# Changes to a minibinder against an IS110 family transposase

The target was an IS110 family transposase from Lentzea sp. BCCO 10_0798.

Target sequence: MPDPHPPAHIQVYGGVDTHTDTHHAAALDHLGQILGDAEFPATPDGCAQLLGWLTGFGPVTAVGVEGTGSYGKQLATLLRHNNLTVR

Starting minibinder: MSEFLERVRRMVEDLRRRGNVLLESKGLSSEEKAMFRAFMAVKVAKLLRNAEEGMSEEEVRARVAEIERFMREFLQ

Modelled complex:
Amino acid sequence: MPDPHPPAHIQVYGGVDTHTDTHHAAALDHLGQILGDAEFPATPDGCAQLLGWLTGFGPVTAVGVEGTGSYGKQLATLLRHNNLTVR
Amino acid sequence: MSEFLERVRRMVEDLRRRGNVLLESKGLSSEEKAMFRAFMAVKVAKLLRNAEEGMSEEEVRARVAEIERFMREFLQ
Repeated sequence: MPDPHPPAHIQVYGGVDTHTDTHHAAALDHLGQILGDAEFPATPDGCAQLLGWLTGFGPVTAVGVEGTGSYGKQLATLLRHNNLTVR
Repeated sequence: MSEFLERVRRMVEDLRRRGNVLLESKGLSSEEKAMFRAFMAVKVAKLLRNAEEGMSEEEVRARVAEIERFMREFLQ
């Protein structure tokens, strides 16, 4: 029957709400379909897990990072270092 | 599922519907629409999770108001 899967020619968009203890991320495709959401510790390991989780859906076209303070800055730096466009 | 969580789910559905209406009424680029949807998705997911974790109804309504403000300001 239909054999859809998210990796074929999709563009992934991410949204992240950063906080002191956790970051919450959502992933969508270019059609606006929600691919998933997950919560990660606001630590370097947690941010790396978030990056791997997000890119696992497909090529990431852009990711929006919302939140205050150094927590959002650390995540944004990691994402940019890995060649993601951060908005 | 509690009655509280059902009310929160209906509030979320309403926010999603209103967001889609706003997107259709503006001449946004495909990327701008995708970013709006991405931010809305994370805000809604976090609200649902917080409600499941015991956030009060009063705080839920405050979060909804914040999301409504985001929608207005993003599209101005």

All structures and outcomes here were predicted by computation, and none was tested experimentally.

## 1. M35F

With M35F in place, predicted engagement of the target was worse than for the starting design, which remained the incumbent. In binder helix 2, M35 had rested against target A62 and R87. The phenylalanine also reached V63 and G64, while binder R49 lost target H24. The contacts did not clearly explain the decline.

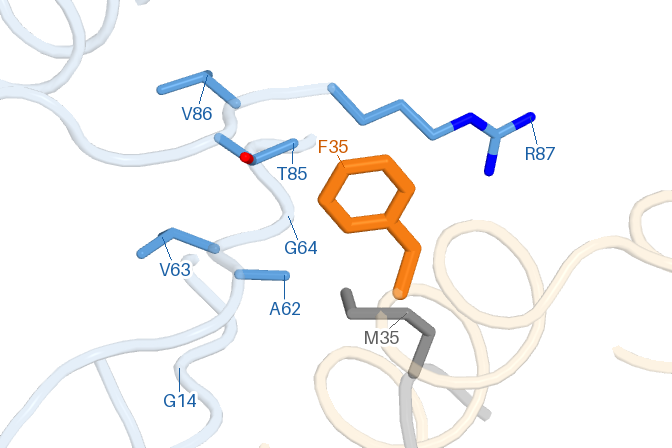
M35F near target A62, V63, G64 and R87, with the old side chain gray, the new one orange and target residues blue. These views use one predicted model apiece and draw its polar contacts as dashes; only those that persist from model to model count as bonds in the text.

## 2. A38H/F39M

In predicted binding, A38H/F39M was a large step backward. In helix 2, A38 had grazed target G14, G15 and L28, and F39 had covered target G64 and E66. The candidate could not be placed reliably. Histidine may have been too bulky so near the target strand, though neither change was isolated.

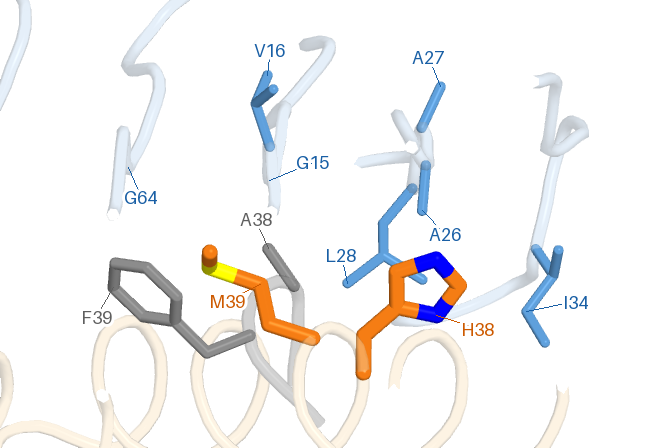
A38H/F39M with target G15, L28 and G64.

## 3. A38K/K43V

The A38K/K43V mutant was expected to bind far less avidly than the incumbent. No dependable pose emerged. Lysine put a long, charged chain where a methyl group had sufficed, and valine removed the charge behind binder K43's salt bridge to target E66. Either could have been responsible.

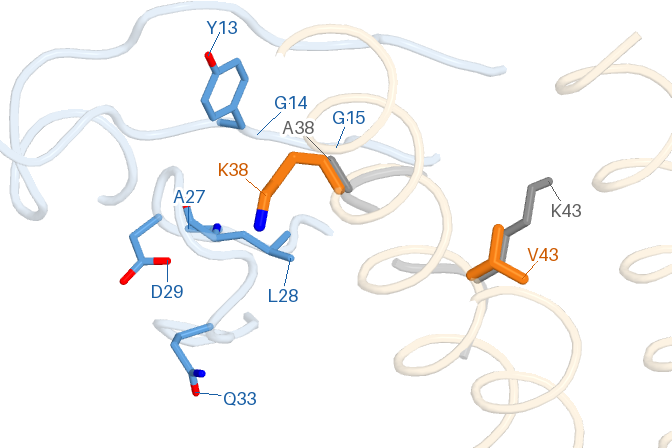
A38K/K43V laid onto the earlier design's pose, near target G14, G15 and L28.

## 4. V42L/K43R/R49D

With V42L/K43R/R49D, modelled engagement was poorer than the incumbent's. Binder V42 had sat on target strand residues G15, V16, D17, H24 and A25, with K43 paired to target E66 and R49 against target H24. The new arrangement was uncertain. Leucine may have crowded the strands, or aspartate may have been repelled by nearby target acids.

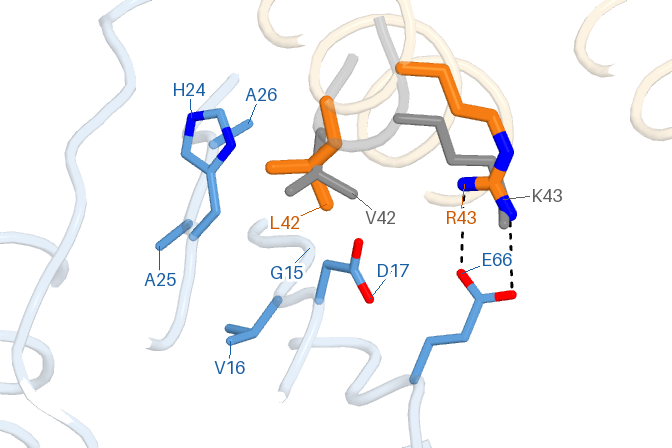
V42L and K43R with target V16, D17, H24 and E66.

## 5. L5V/K46R

In computed binding, L5V/K46R was an improvement, and it became the incumbent. Binder K46 had formed a salt bridge with target D17. Arginine kept it, lay against target H19 and H24, and hydrogen-bonded to H19, plausibly because its flat guanidinium group offers more surface and more donors. Position 5, in helix 1, made no lasting target contact, but an indirect contribution remained possible. Binder R16 and A41 also gained target I34.

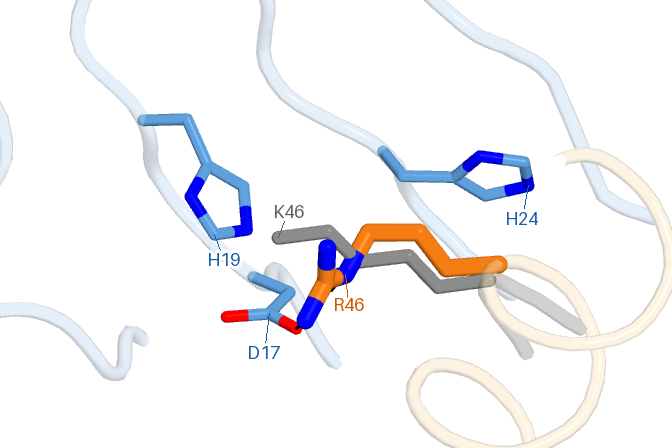
K46R with target D17, H19 and H24.

## 6. R16Q/R37A/R46L

The R16Q/R37A/R46L mutant was predicted to bind much more weakly than the incumbent. Binder L46 retained only target H24, giving up the D17 salt bridge and H19 hydrogen bond. Binder Q16 lost target I34, whereas R37 had only brushed the target. The missing polar bonds at 46 seemed the likeliest cause, although the changes were not separated.

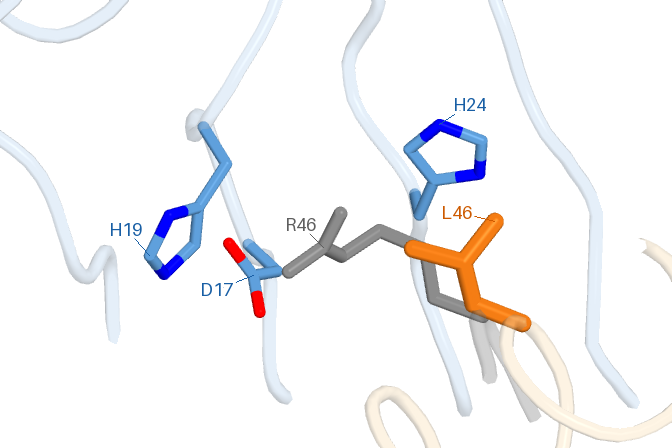
R46L with target D17, H19 and H24.

## 7. A45G

With A45G in place, the modelled binder engaged the target less well than the incumbent. Removing this helix 2 methyl group ended its contact with target D37, and binder M35 lost target R87. In this setting the packing may have helped seat the helix.

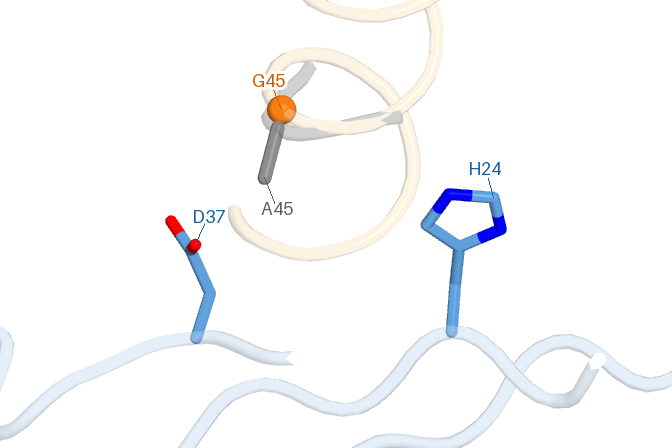
A45G with target H24 and D37.

## 8. R16K/E31K/V42T

For predicted binding, R16K/E31K/V42T was a major setback. The complex could not be modelled with confidence. Binder R16 had touched target I34, and E31 had formed a salt bridge with target R87, which lysine would tend to repel. Threonine brought a hydroxyl into valine's closely packed site. Charge reversal and polar burial were both plausible causes.

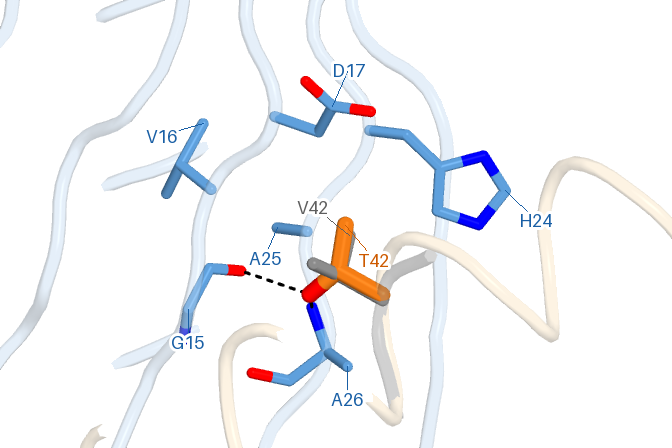
V42T with target G15, V16, H24 and A25.

## 9. V42A

The V42A mutant was expected to bind more avidly, and it became the incumbent. Valine had spread across target G15 to D17 and H24 to A26; alanine touched just V16 and A25. Contacts with target L28 and I34 also disappeared, but binder A38 now met target G14, and K43 gained a salt bridge to target D17. The smaller side chain probably let helix 2 settle closer to the strands.

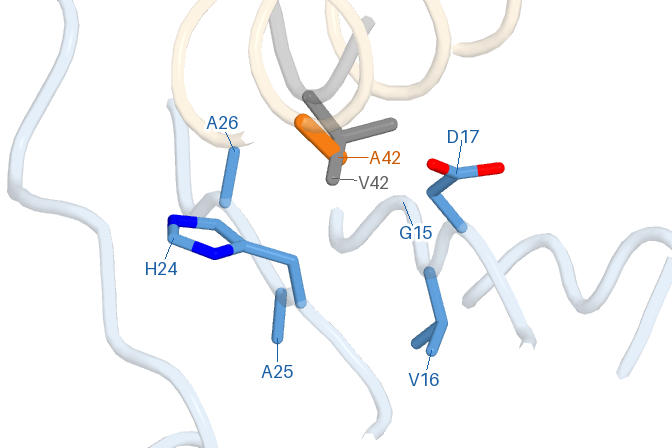
V42A with target V16, D17, H24 and A25.

## 10. A45G

With A45G added to the new incumbent, predicted engagement was about the same, and the change was not kept. Alanine's packing against target H24 and D37 faded to a graze, while binder K43 gained packing against target E66. The methyl group apparently mattered less once position 42 was alanine.

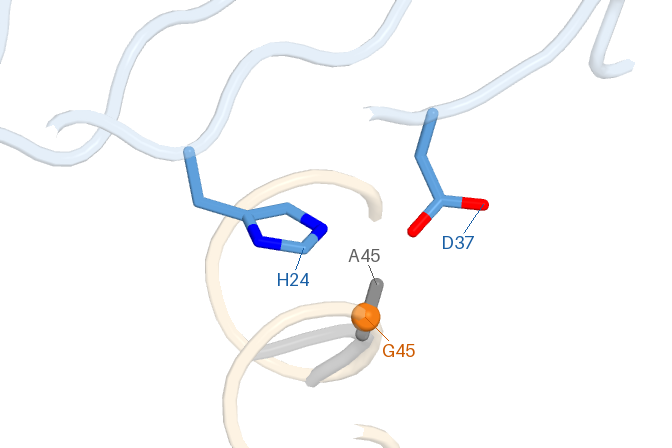
A45G beside target H24 and D37.

## 11. R37K/A38Q/R46I

In computed binding, R37K/A38Q/R46I fell far behind the incumbent. No trustworthy pose was found. Binder R46 had formed salt bridges with target D17 and E39 and hydrogen bonds to T22 and the D17 backbone, none of which an isoleucine side chain could supply. Glutamine may also have crowded target G14, where A38 had rested. Binder R37 had only skimmed target L28.

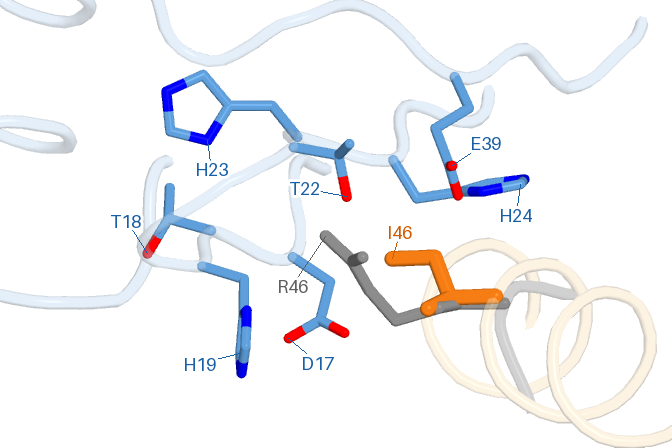
R46I laid onto the earlier design's pose, with target D17, T22, H24 and E39.

## 12. K43R/R63L/F70M

The K43R/R63L/F70M mutant was predicted to bind far less avidly than the incumbent. Binder K43 had bridged target D17 and E66, but arginine held only D17. In helix 3, F70M lost its packing against target E66, and R63L lost a faint touch on target H19. Binder R46 also lost its salt bridge to target E39. Weaker pairing with these acids may have explained the drop.

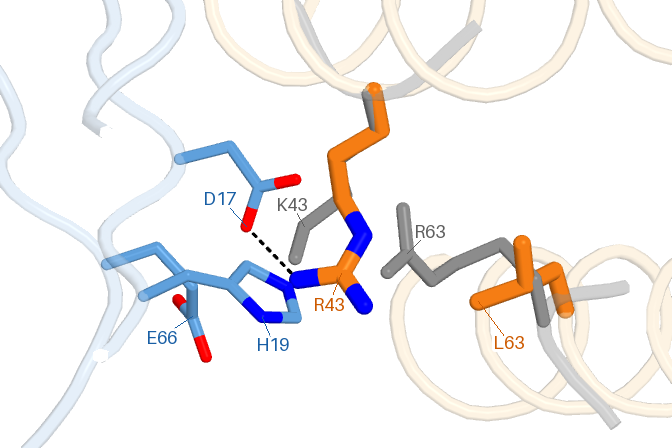
K43R and R63L with target D17, H19 and E66.

## 13. A42H/R49N

With A42H/R49N, modelled engagement was far worse than the incumbent's. The binder adopted a different pose. Its residue 42 left target V16 and A25 for G64 and E66, while residue 49 traded a salt bridge with target E39 for hydrogen bonds to D17 and H24. Histidine probably did not fit alanine's space, though the lost charge could also have mattered.

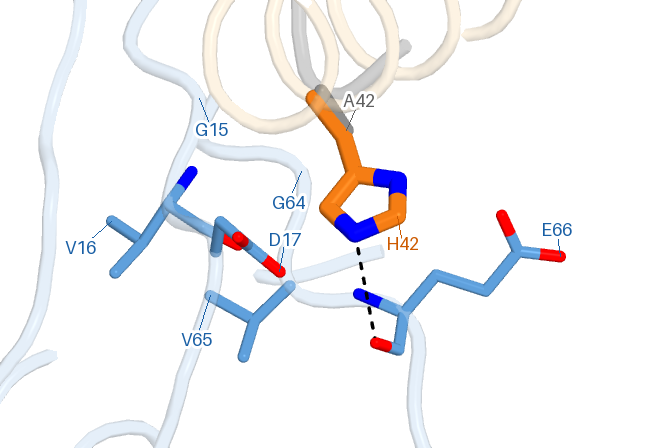
A42H, with the old binder laid onto the new pose, near target V16, G64 and E66.

## 14. E32R/F39L/A45G

In predicted binding, E32R/F39L/A45G was a gain, and all its changes were carried forward. Binder F39 had lain on target G64, V65 and E66; leucine sat on G15 and G64, perhaps fitting this flat glycine patch better. Binder K43 gained packing against target E66, G45 only grazed target H24 and D37, and R32 made no stable contact. A45G alone had been neutral, so F39L was a likely but unproven contributor.

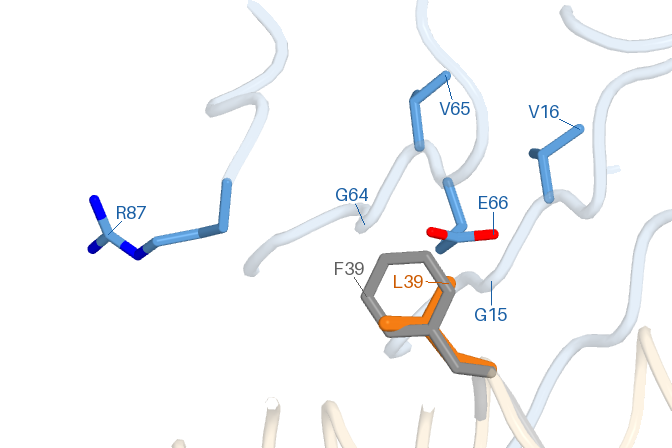
F39L with target G15, G64, V65 and E66.

## 15. E58A

The E58A mutant was expected to bind about as well as the incumbent and was not retained. Neither side chain at this helix 3 position made lasting contact with the target, consistent with the neutral result.

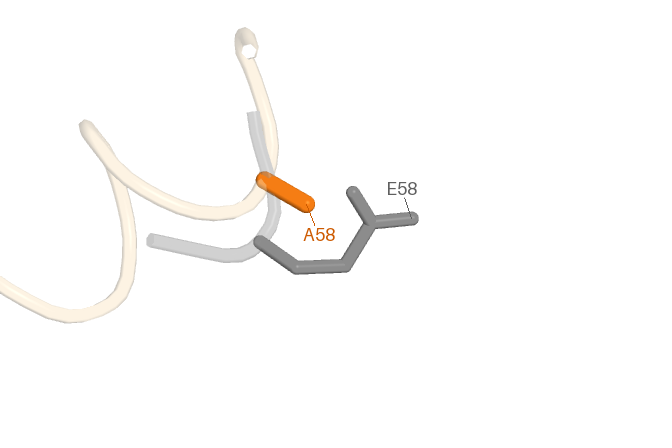
E58A, with no target residue close enough to be drawn.

## 16. M1S/M40L/M55L

With M1S/M40L/M55L in place, predicted engagement improved, and this candidate became the incumbent. Binder positions 1 and 55 lay in loops and 40 in helix 2, and none steadily touched the target before or after. Binder R16 regained target I34, and L39 reached target E66. The benefit was presumably indirect, and the contacts did not reveal its source.

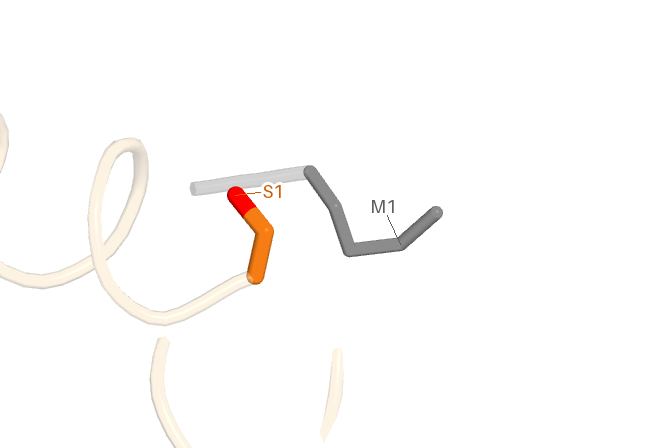
M1S, with no target residue near enough to show.

## 17. A34I/A42Q/R49K

In modelled binding, A34I/A42Q/R49K was a large step backward. Binder A34 had rested on target Y13, A42 on target V16 and A25, and R49 on target H24 and E39, forming a salt bridge with the latter. The candidate had no reliable placement. Crowding by glutamine would have matched the earlier results at 42, but the other changes could have contributed.

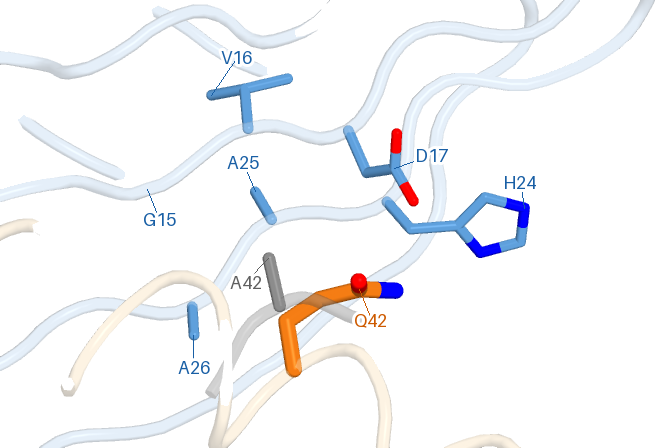
A42Q with target V16, D17, H24 and A25.

## The final design and what the predictions favored

Candidate 16 was the best overall, with a confidently modelled interface and far better predicted binding than the start. It carried M1S/L5V/E32R/F39L/M40L/V42A/A45G/K46R/M55L.

Final sequence: SSEFVERVRRMVEDLRRRGNVLLESKGLSSERKAMFRALLAAKVGRLLRNAEEGLSEEEVRARVAEIERFMREFLQ

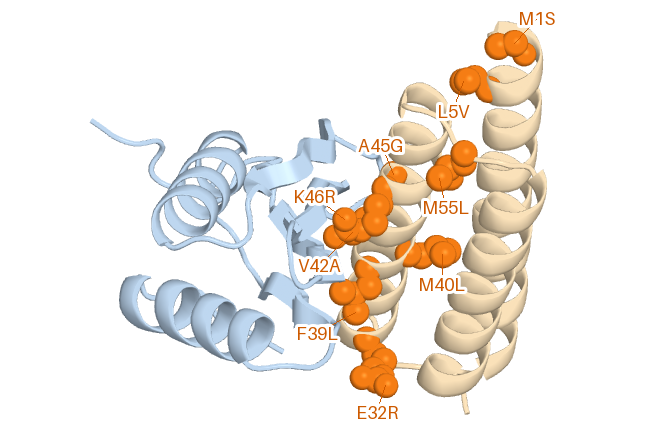
The final complex, with the target pale blue, the binder pale orange and side chains that differ from the start as orange spheres.

The predictions favored a helix lying close against the target's strands. At its center were small binder residues, A38 over target G14 and A42 over V16 and A25. Nonpolar neighbors extended the contact: binder L39 on target G15 and G64, M35 on target A62 and V63, A34 on target Y13, and A41 on target I34. From the other helices, binder R16 and F70 touched target I34 and E66, respectively.

Around this center, the models favored complementary charges: binder E31 for target R87, K43 for target D17 and E66, R49 for target E39, and a hydrogen-bonding arginine at 46 for target D17, T22 and E39. They disfavored bulky or polar residues at 38 and 42, aliphatic residues at 46, replacement of K43, and charge reversal at 31 or 49, although each of these cautions came from candidates with several changes.